# Redesigning a minibinder for 6-carboxy-5,6,7,8-tetrahydropterin synthase

The surface covered by this 93-residue minibinder was a patch of strands and loops, bordered by helical residues, on 6-carboxy-5,6,7,8-tetrahydropterin synthase from Pseudomonadota. Every structure and binding outcome described here came from computation, and none from experiment.

Target sequence: MKVFKQFTFDVAHQLPDWPGLHGHSYTAEVWFEGPATDGYVVPESLLSEQVEAVRERLDHSYLNEYIELPTSENIARWIWDQLRPKGPLIRVRVFRGSIGFGVEMDLDDAKAEGRA

Starting binder sequence: RRFRFRFKVRPPTRLERRLMRRIDRLVGRIAAGQLSRAAIRAVFRIAREYGVYFDDDADENVIGVALAYFARLQPERAERLLDRVERAVERLQ

Predicted complex (target, then binder):
Amino acid sequence: MKVFKQFTFDVAHQLPDWPGLHGHSYTAEVWFEGPATDGYVVPESLLSEQVEAVRERLDHSYLNEYIELPTSENIARWIWDQLRPKGPLIRVRVFRGSIGFGVEMDLDDAKAEGRA
Amino acid sequence: RRFRFRFKVRPPTRLERRLMRRIDRLVGRIAAGQLSRAAIRAVFRIAREYGVYFDDDADENVIGVALAYFARLQPERAERLLDRVERAVERLQ
């Protein structure tokens, strides 16, 4: 069974291929999978605390202070690295709904990179 | 005993404090619906001249975050940016 949380965060970042400082609003989705033992895949209270910690770190930040090359792909990798030790994470999506662009990193992608 | 500051934004300089107050005023006016669409477009246009970019649908939160970090990274250029923005906004009412 799968469960997910969705959240938004507002950031500034700078990329070498697109000079200048950019402000963006991102949406992220984080997905967990496992047996619903005792009625829970992951307890909602624990998921909300861990996901909220990630949202709080990202929101109103300058991504370059803690993500060397803060592309959407590397934001997704950073979120994966924060949450994978906390639960059975299988998917992270990071997207900008206003332009219809986003990235998805799943468990197979993470295994291929040594992140699983 | 030593006081340890965990990961924190360093205290702002005097210039940075002045810039933050000006940014807060601008953001507050946008949030209150006190700037016309033309004035907001002027903010985006002037910011672009200083190398600060926004999506077309950026709200006051995104504008505030980007300008605050621009002021932290380049405080003197941020001062000139805000001088120009404030003059343009006053003209456009």

In the starting model, binder loop residues G51 and Y53 formed backbone hydrogen bonds with the target, G51 to L21 and Y53 to L21 and G23. Nearby, binder D55 reached target H24 and R96. The binder's third helix laid V62, V65, Y69 and L73 across target residues 10–11, 23–25 and 60–62, while its R72 paired with target E65.

Each candidate carried one or two swaps in the binder and was compared with the best design so far, initially the starting sequence.

## Candidate 1: D55N

The loop swap D55N decreased predicted affinity. Binder D55 had made a hydrogen bond to target H24 and a salt bridge with R96. Asparagine, similar in size but neutral, kept only a hydrogen bond to R96, and the bridge from binder R72 to target E65 also disappeared. These weakened polar links may explain the decrease.

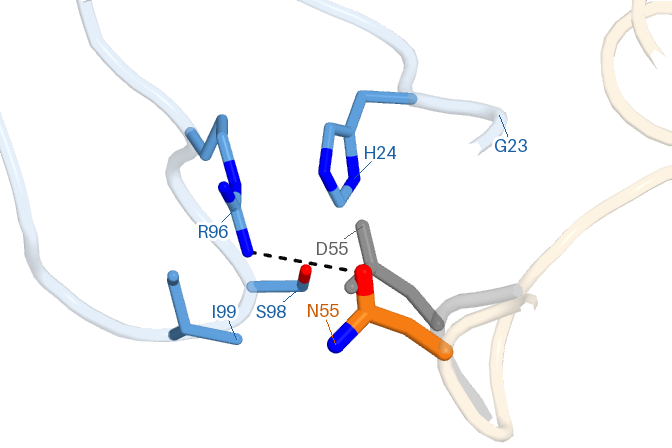
D55N is shown near target H24, R96 and S98, with the old side chain in gray, the new one in orange and target residues in blue. Throughout, dashed lines are the polar contacts of just the one model drawn; a bond that most other predictions lack is treated as absent in the text.

## Candidate 2: V62H and Y69K

With V62H and Y69K together in the third helix, the binder was far less likely to bind, by the model. V62 had rested against target D10, G23, H24 and S25, and Y69 against S61 and Y62. The new binder could not be placed reliably. A bulkier polar ring at 62 or the loss of the aromatic face at 69 could have been responsible.

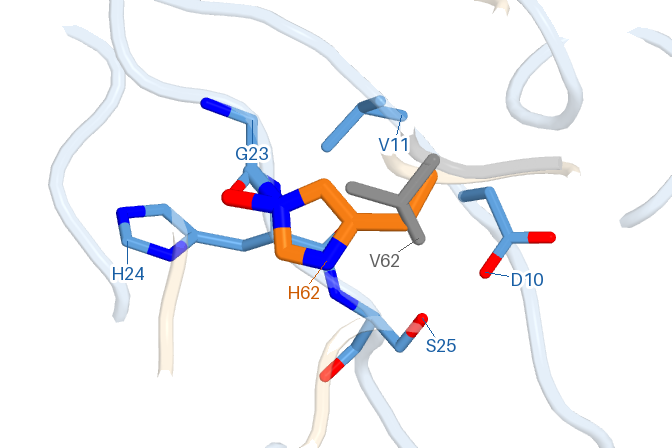
V62H is shown among target D10, V11, G23, H24 and S25.

## Candidate 3: R72G

Predicted affinity decreased with R72G. Glycine removed the side chain that had formed a salt bridge with target E65, leaving no persistent contact. It also tends to destabilize helices, so the cost may have come from the third helix itself as well as from the missing charge pair.

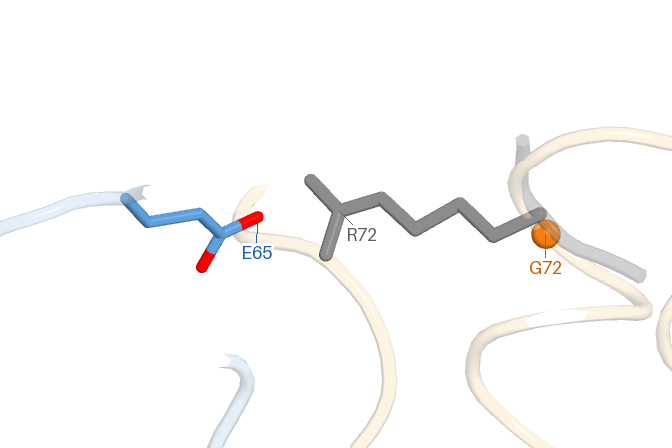
R72G is shown beside target E65.

## Candidate 4: D55E and A66F

Combining D55E with A66F caused a large decrease in predicted affinity. Glutamate kept the charge that had engaged target R96, but on a longer side chain. Phenylalanine replaced a small helix residue that had only grazed target A12, L21 and G23. No dependable binding arrangement emerged, and this pair alone could not separate the two effects.

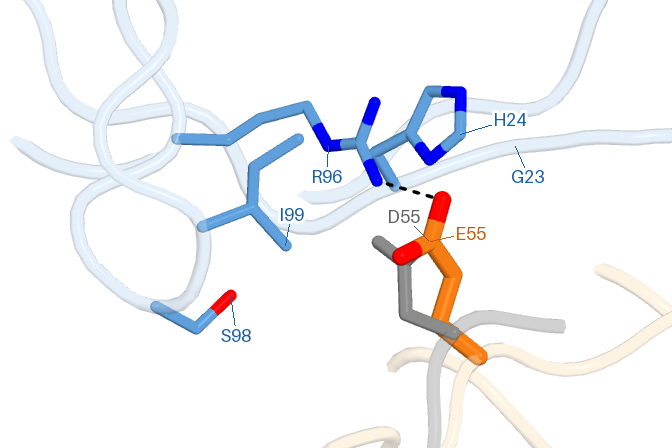
D55E is shown near target H24, R96 and S98.

## Candidate 5: Y53A and V62I

The swaps Y53A and V62I left the binder less likely to bind, by the model. Binder A53 retained the backbone hydrogen bonds to target L21 and G23 and the contact with H22, but no longer reached G20. I62 touched the same residues as valine had, and binder Y69 gained contact with target A12. The missing ring or the extra bulk at 62 may have outweighed that gain.

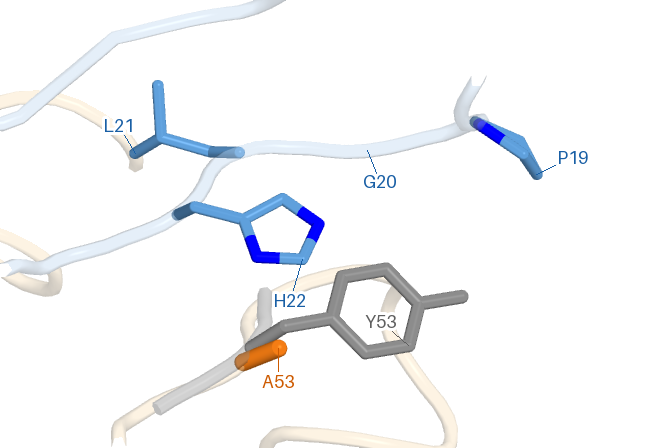
Y53A is shown beside target P19, G20, L21 and H22.

## Candidate 6: A66F

On its own, A66F sharply decreased predicted affinity. As in candidate 4, the model found no convincing placement, so this swap was sufficient to produce that behavior and D55E remained unjudged. Alanine's light contact with target A12, L21 and G23 apparently marked a gap too narrow for a phenyl ring.

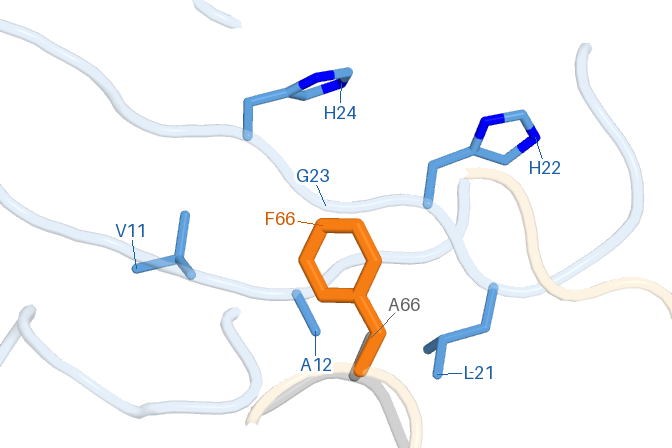
A66F is shown with target A12, L21, G23 and their neighbors.

## Candidate 7: D57L and R72N

A decrease in predicted affinity followed D57L and R72N. In the binder loop, leucine settled against target S98, which aspartate had only brushed, and binder Y69 gained contact with target A12. However, N72 lost the salt bridge to target E65, and binder R6 came close to the similarly charged target R57. The result resembled that of R72G, although neither swap was isolated.

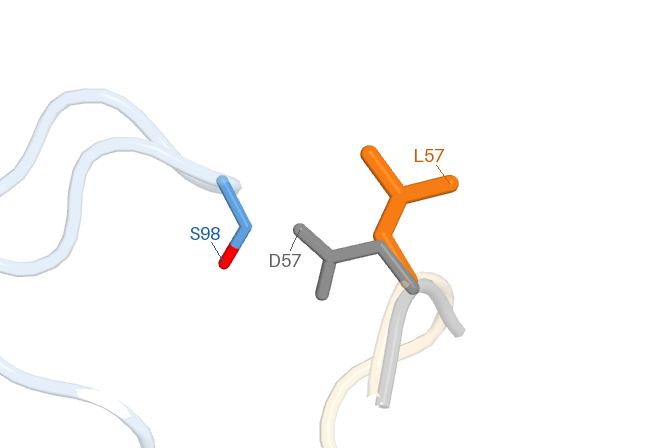
D57L is shown beside target S98.

## Candidate 8: F7W and V65A

By the model, F7W with V65A made binding much less likely. Binder F7 had no lasting target contact, and tryptophan in this loop merely grazed target E65. In the third helix, V65 had touched target V11 and H60, whereas alanine reached only H60. Lost hydrophobic packing was a plausible cause, though the larger ring at 7 could also have contributed.

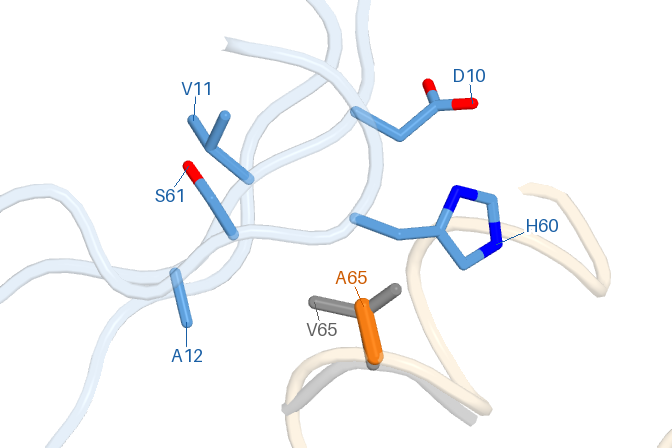
V65A is shown among target D10, V11, A12, H60 and S61.

## Candidate 9: V62A

Predicted affinity fell steeply with V62A. Valine had fitted against target D10, G23, H24 and S25, but alanine touched only H24. Other contacts shifted: binder F54, N61 and V65 met target G23, D10 and A12, respectively, and binder R72 lost its salt bridge. These changes evidently could not compensate, suggesting that valine's branched side chain filled an important space.

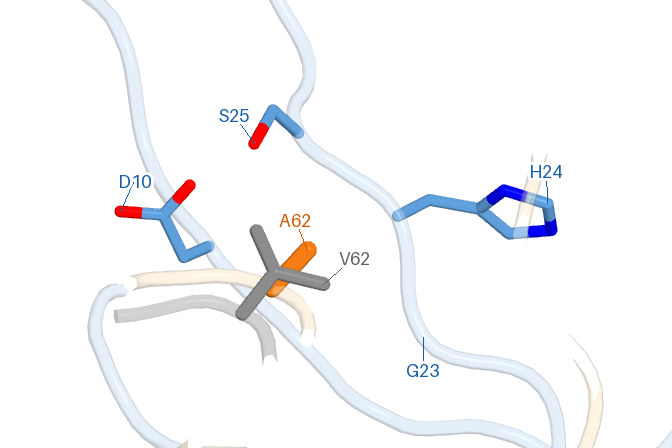
V62A is shown against target D10, G23, H24 and S25.

## Candidate 10: D55L

The swap D55L made the binder far less likely to bind, by the model. Leucine touched target I99 but could neither hydrogen-bond to H24 nor pair with R96. The decrease was larger than with asparagine, consistent with a site that favored a polar partner over added hydrophobic contact.

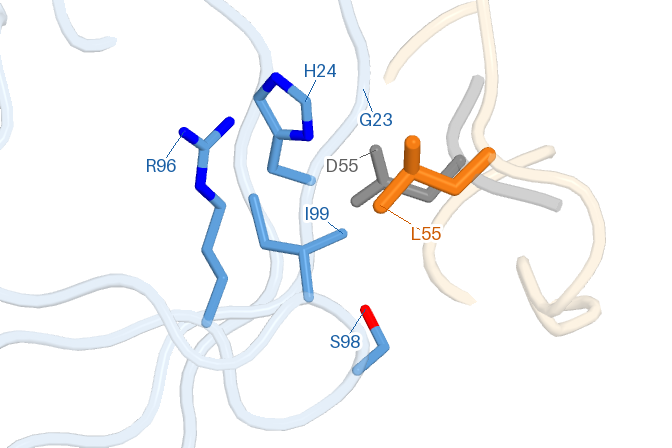
D55L is shown near target H24, R96 and I99.

## Candidate 11: V9T and F70M

Together, V9T and F70M increased predicted affinity. In the binder loop, T9 grazed target E65, where valine had made no stable contact. In the third helix, M70 only brushed target L21, as phenylalanine had.

The clearer changes lay elsewhere. Binder Y69 gained contact with target A12 and a hydrogen bond to the H60 backbone, and binder L73 reached target L21. The helix may have seated more closely, although neither swap could be credited alone. The bridge from binder R72 to target E65 was lost, so it was not essential. Both swaps were carried forward in the new best design so far.

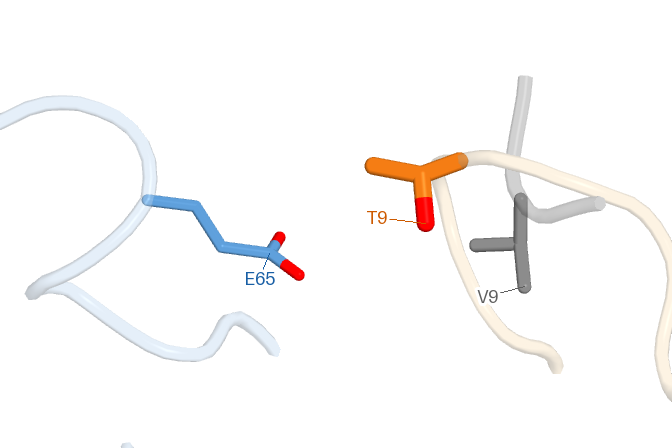
V9T is shown beside target E65.

## Candidate 12: A68M

Adding A68M to the third helix increased predicted affinity again. Neither alanine nor methionine consistently touched the target, but binder R4 gained a backbone hydrogen bond to target H60. Methionine may have helped organize the binder's N-terminal loop, though the contacts did not establish how. This candidate became the best design so far.

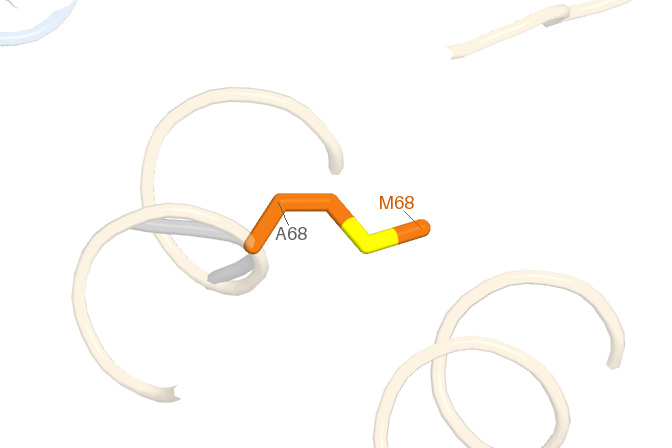
A68M is shown with no target residue close enough to be drawn.

## Candidate 13: F5Y

With F5Y, the binder was less likely to bind, by the model. Binder F5 had lain against target H60, while tyrosine made only glancing contact. The hydrogen bonds from binder R4 and Y69 to H60 also vanished. The added hydroxyl apparently disturbed a closely fitted group around this histidine.

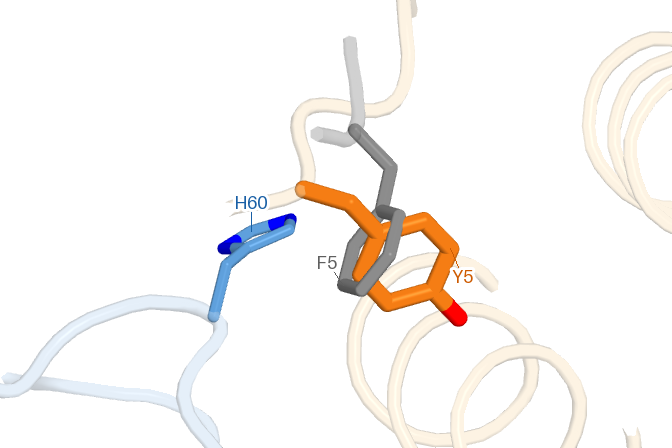
F5Y is shown beside target H60, with the old binder laid onto the new pose.

## Candidate 14: Y53F

Predicted affinity was essentially unchanged by Y53F. Phenylalanine preserved both the packing against target G20 and H22 and the backbone hydrogen bonds to L21 and G23. The tyrosine hydroxyl therefore seemed dispensable, but removing it offered no advantage, and Y53 stayed.

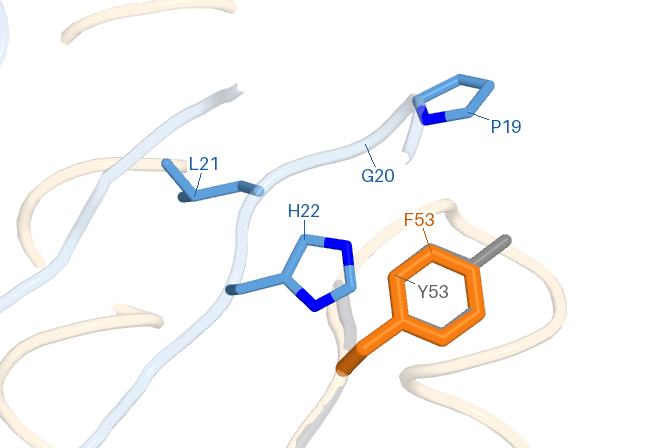
Y53F is shown beside target P19, G20, L21 and H22.

## Candidate 15: D55Q and A66T

The pair D55Q and A66T left predicted affinity about level. Binder Q55 exchanged the links to target H24 and R96 for a hydrogen bond to S98, while T66 made fuller contact with A12, L21 and G23. Binder Y69 lost its contact with target A12 and its hydrogen bond to H60. Gains and losses may have balanced, and neither swap was kept. In this setting, position 55 tolerated a neutral polar residue and position 66 a modestly larger one.

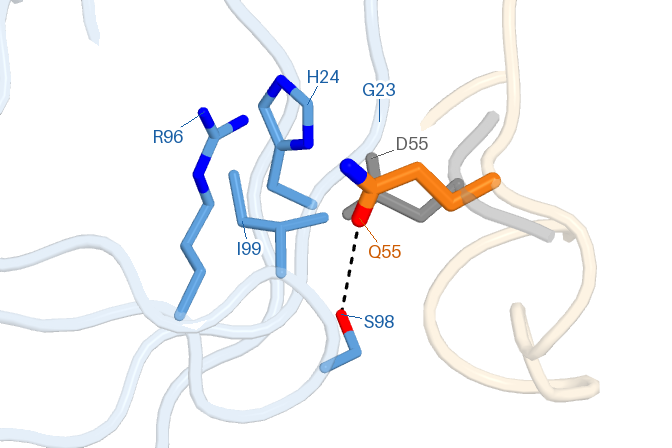
D55Q is shown near target H24, R96 and S98.

## Candidate 16: Y53H and M70L

After Y53H and M70L, the binder was about as likely to bind as before, by the model. Binder H53 kept the backbone hydrogen bonds and the contact with target H22, but lost G20. L70 only skimmed target L21, against which M70 had by then settled, and binder D57 gained a hydrogen bond to target S98. The G20 contact thus appeared optional. The best design so far was unchanged.

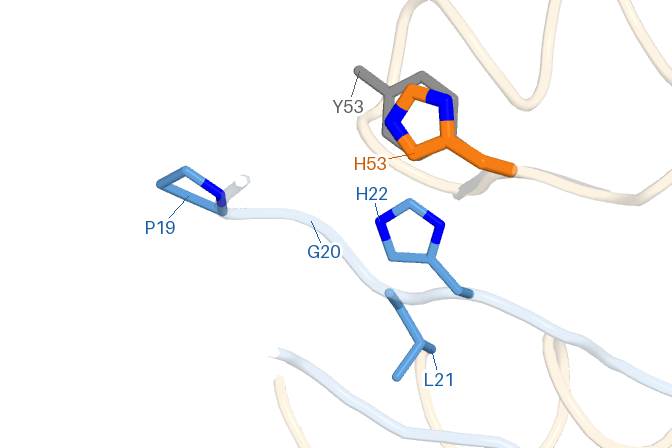
Y53H is shown beside target P19, G20, L21 and H22.

## Candidate 17: R4G and Y69W

Little changed in predicted affinity with R4G and Y69W. Binder G4 lost the backbone hydrogen bond to target H60. Tryptophan, also an aromatic hydrogen-bond donor, kept tyrosine's contacts with target A12, S61 and Y62 and its bond to the H60 backbone, and additionally reached E65. Binder D57 gained a hydrogen bond to target S98, while binder K8 lost contact with target S61. These changes may have offset one another, and the pair was not retained.

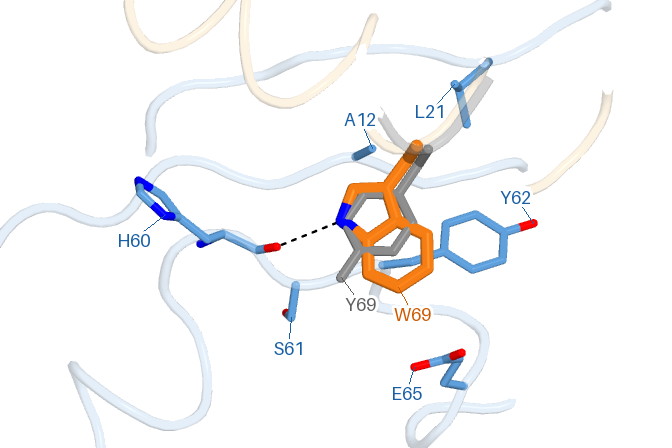
Y69W is shown with target A12, H60, S61, Y62 and E65.

## The final design

Candidate 12, carrying V9T, A68M and F70M, was the best overall. Its predicted affinity was far higher than that of the starting binder, and its interface was modelled with confidence.

Final binder sequence: RRFRFRFKTRPPTRLERRLMRRIDRLVGRIAAGQLSRAAIRAVFRIAREYGVYFDDDADENVIGVALMYMARLQPERAERLLDRVERAVERLQ

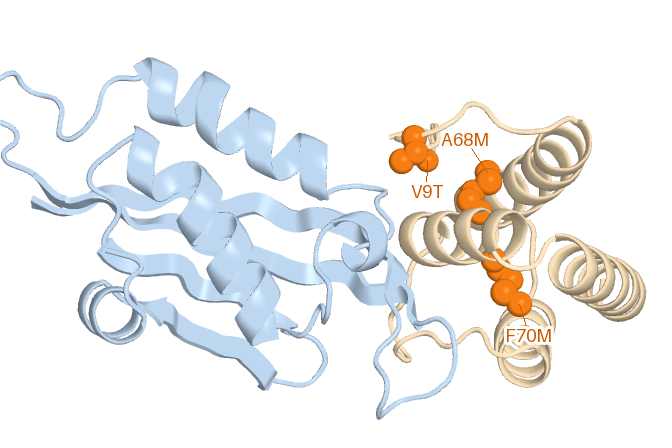
The final complex is shown with the target in pale blue, the binder in pale orange and the side chains that differ from the start as orange spheres.

## What the predictions favored at this surface

The predictions favored a closely fitted third helix in the binder. Valine suited position 62, against target D10 and G23–S25, and was retained at 65, against D10, V11 and H60. Position 66 accommodated a small residue, either alanine or, in one pairing, threonine. Position 69 carried an aromatic side chain able to hydrogen-bond to the target H60 backbone, while hydrophobic M70 and L73 covered target L21.

In the binder's loops, G51 and Y53 supplied backbone hydrogen bonds, and several ring side chains were tolerated at 53. Position 55 favored a polar residue, with aspartate engaging both target H24 and R96. Near the N-terminus, phenylalanine was preferred to tyrosine at 5, joining F3 and R4 at target H60, while K8 bonded to the backbone of target E56 and D59.

The clearest swaps to avoid were alanine at 62, phenylalanine at 66 and leucine at 55. Asparagine at 55, tyrosine at 5 and glycine at 72 also decreased predicted affinity. The retained swaps themselves made little direct contact with the target, suggesting that the predictions also rewarded residues that helped position their neighbors.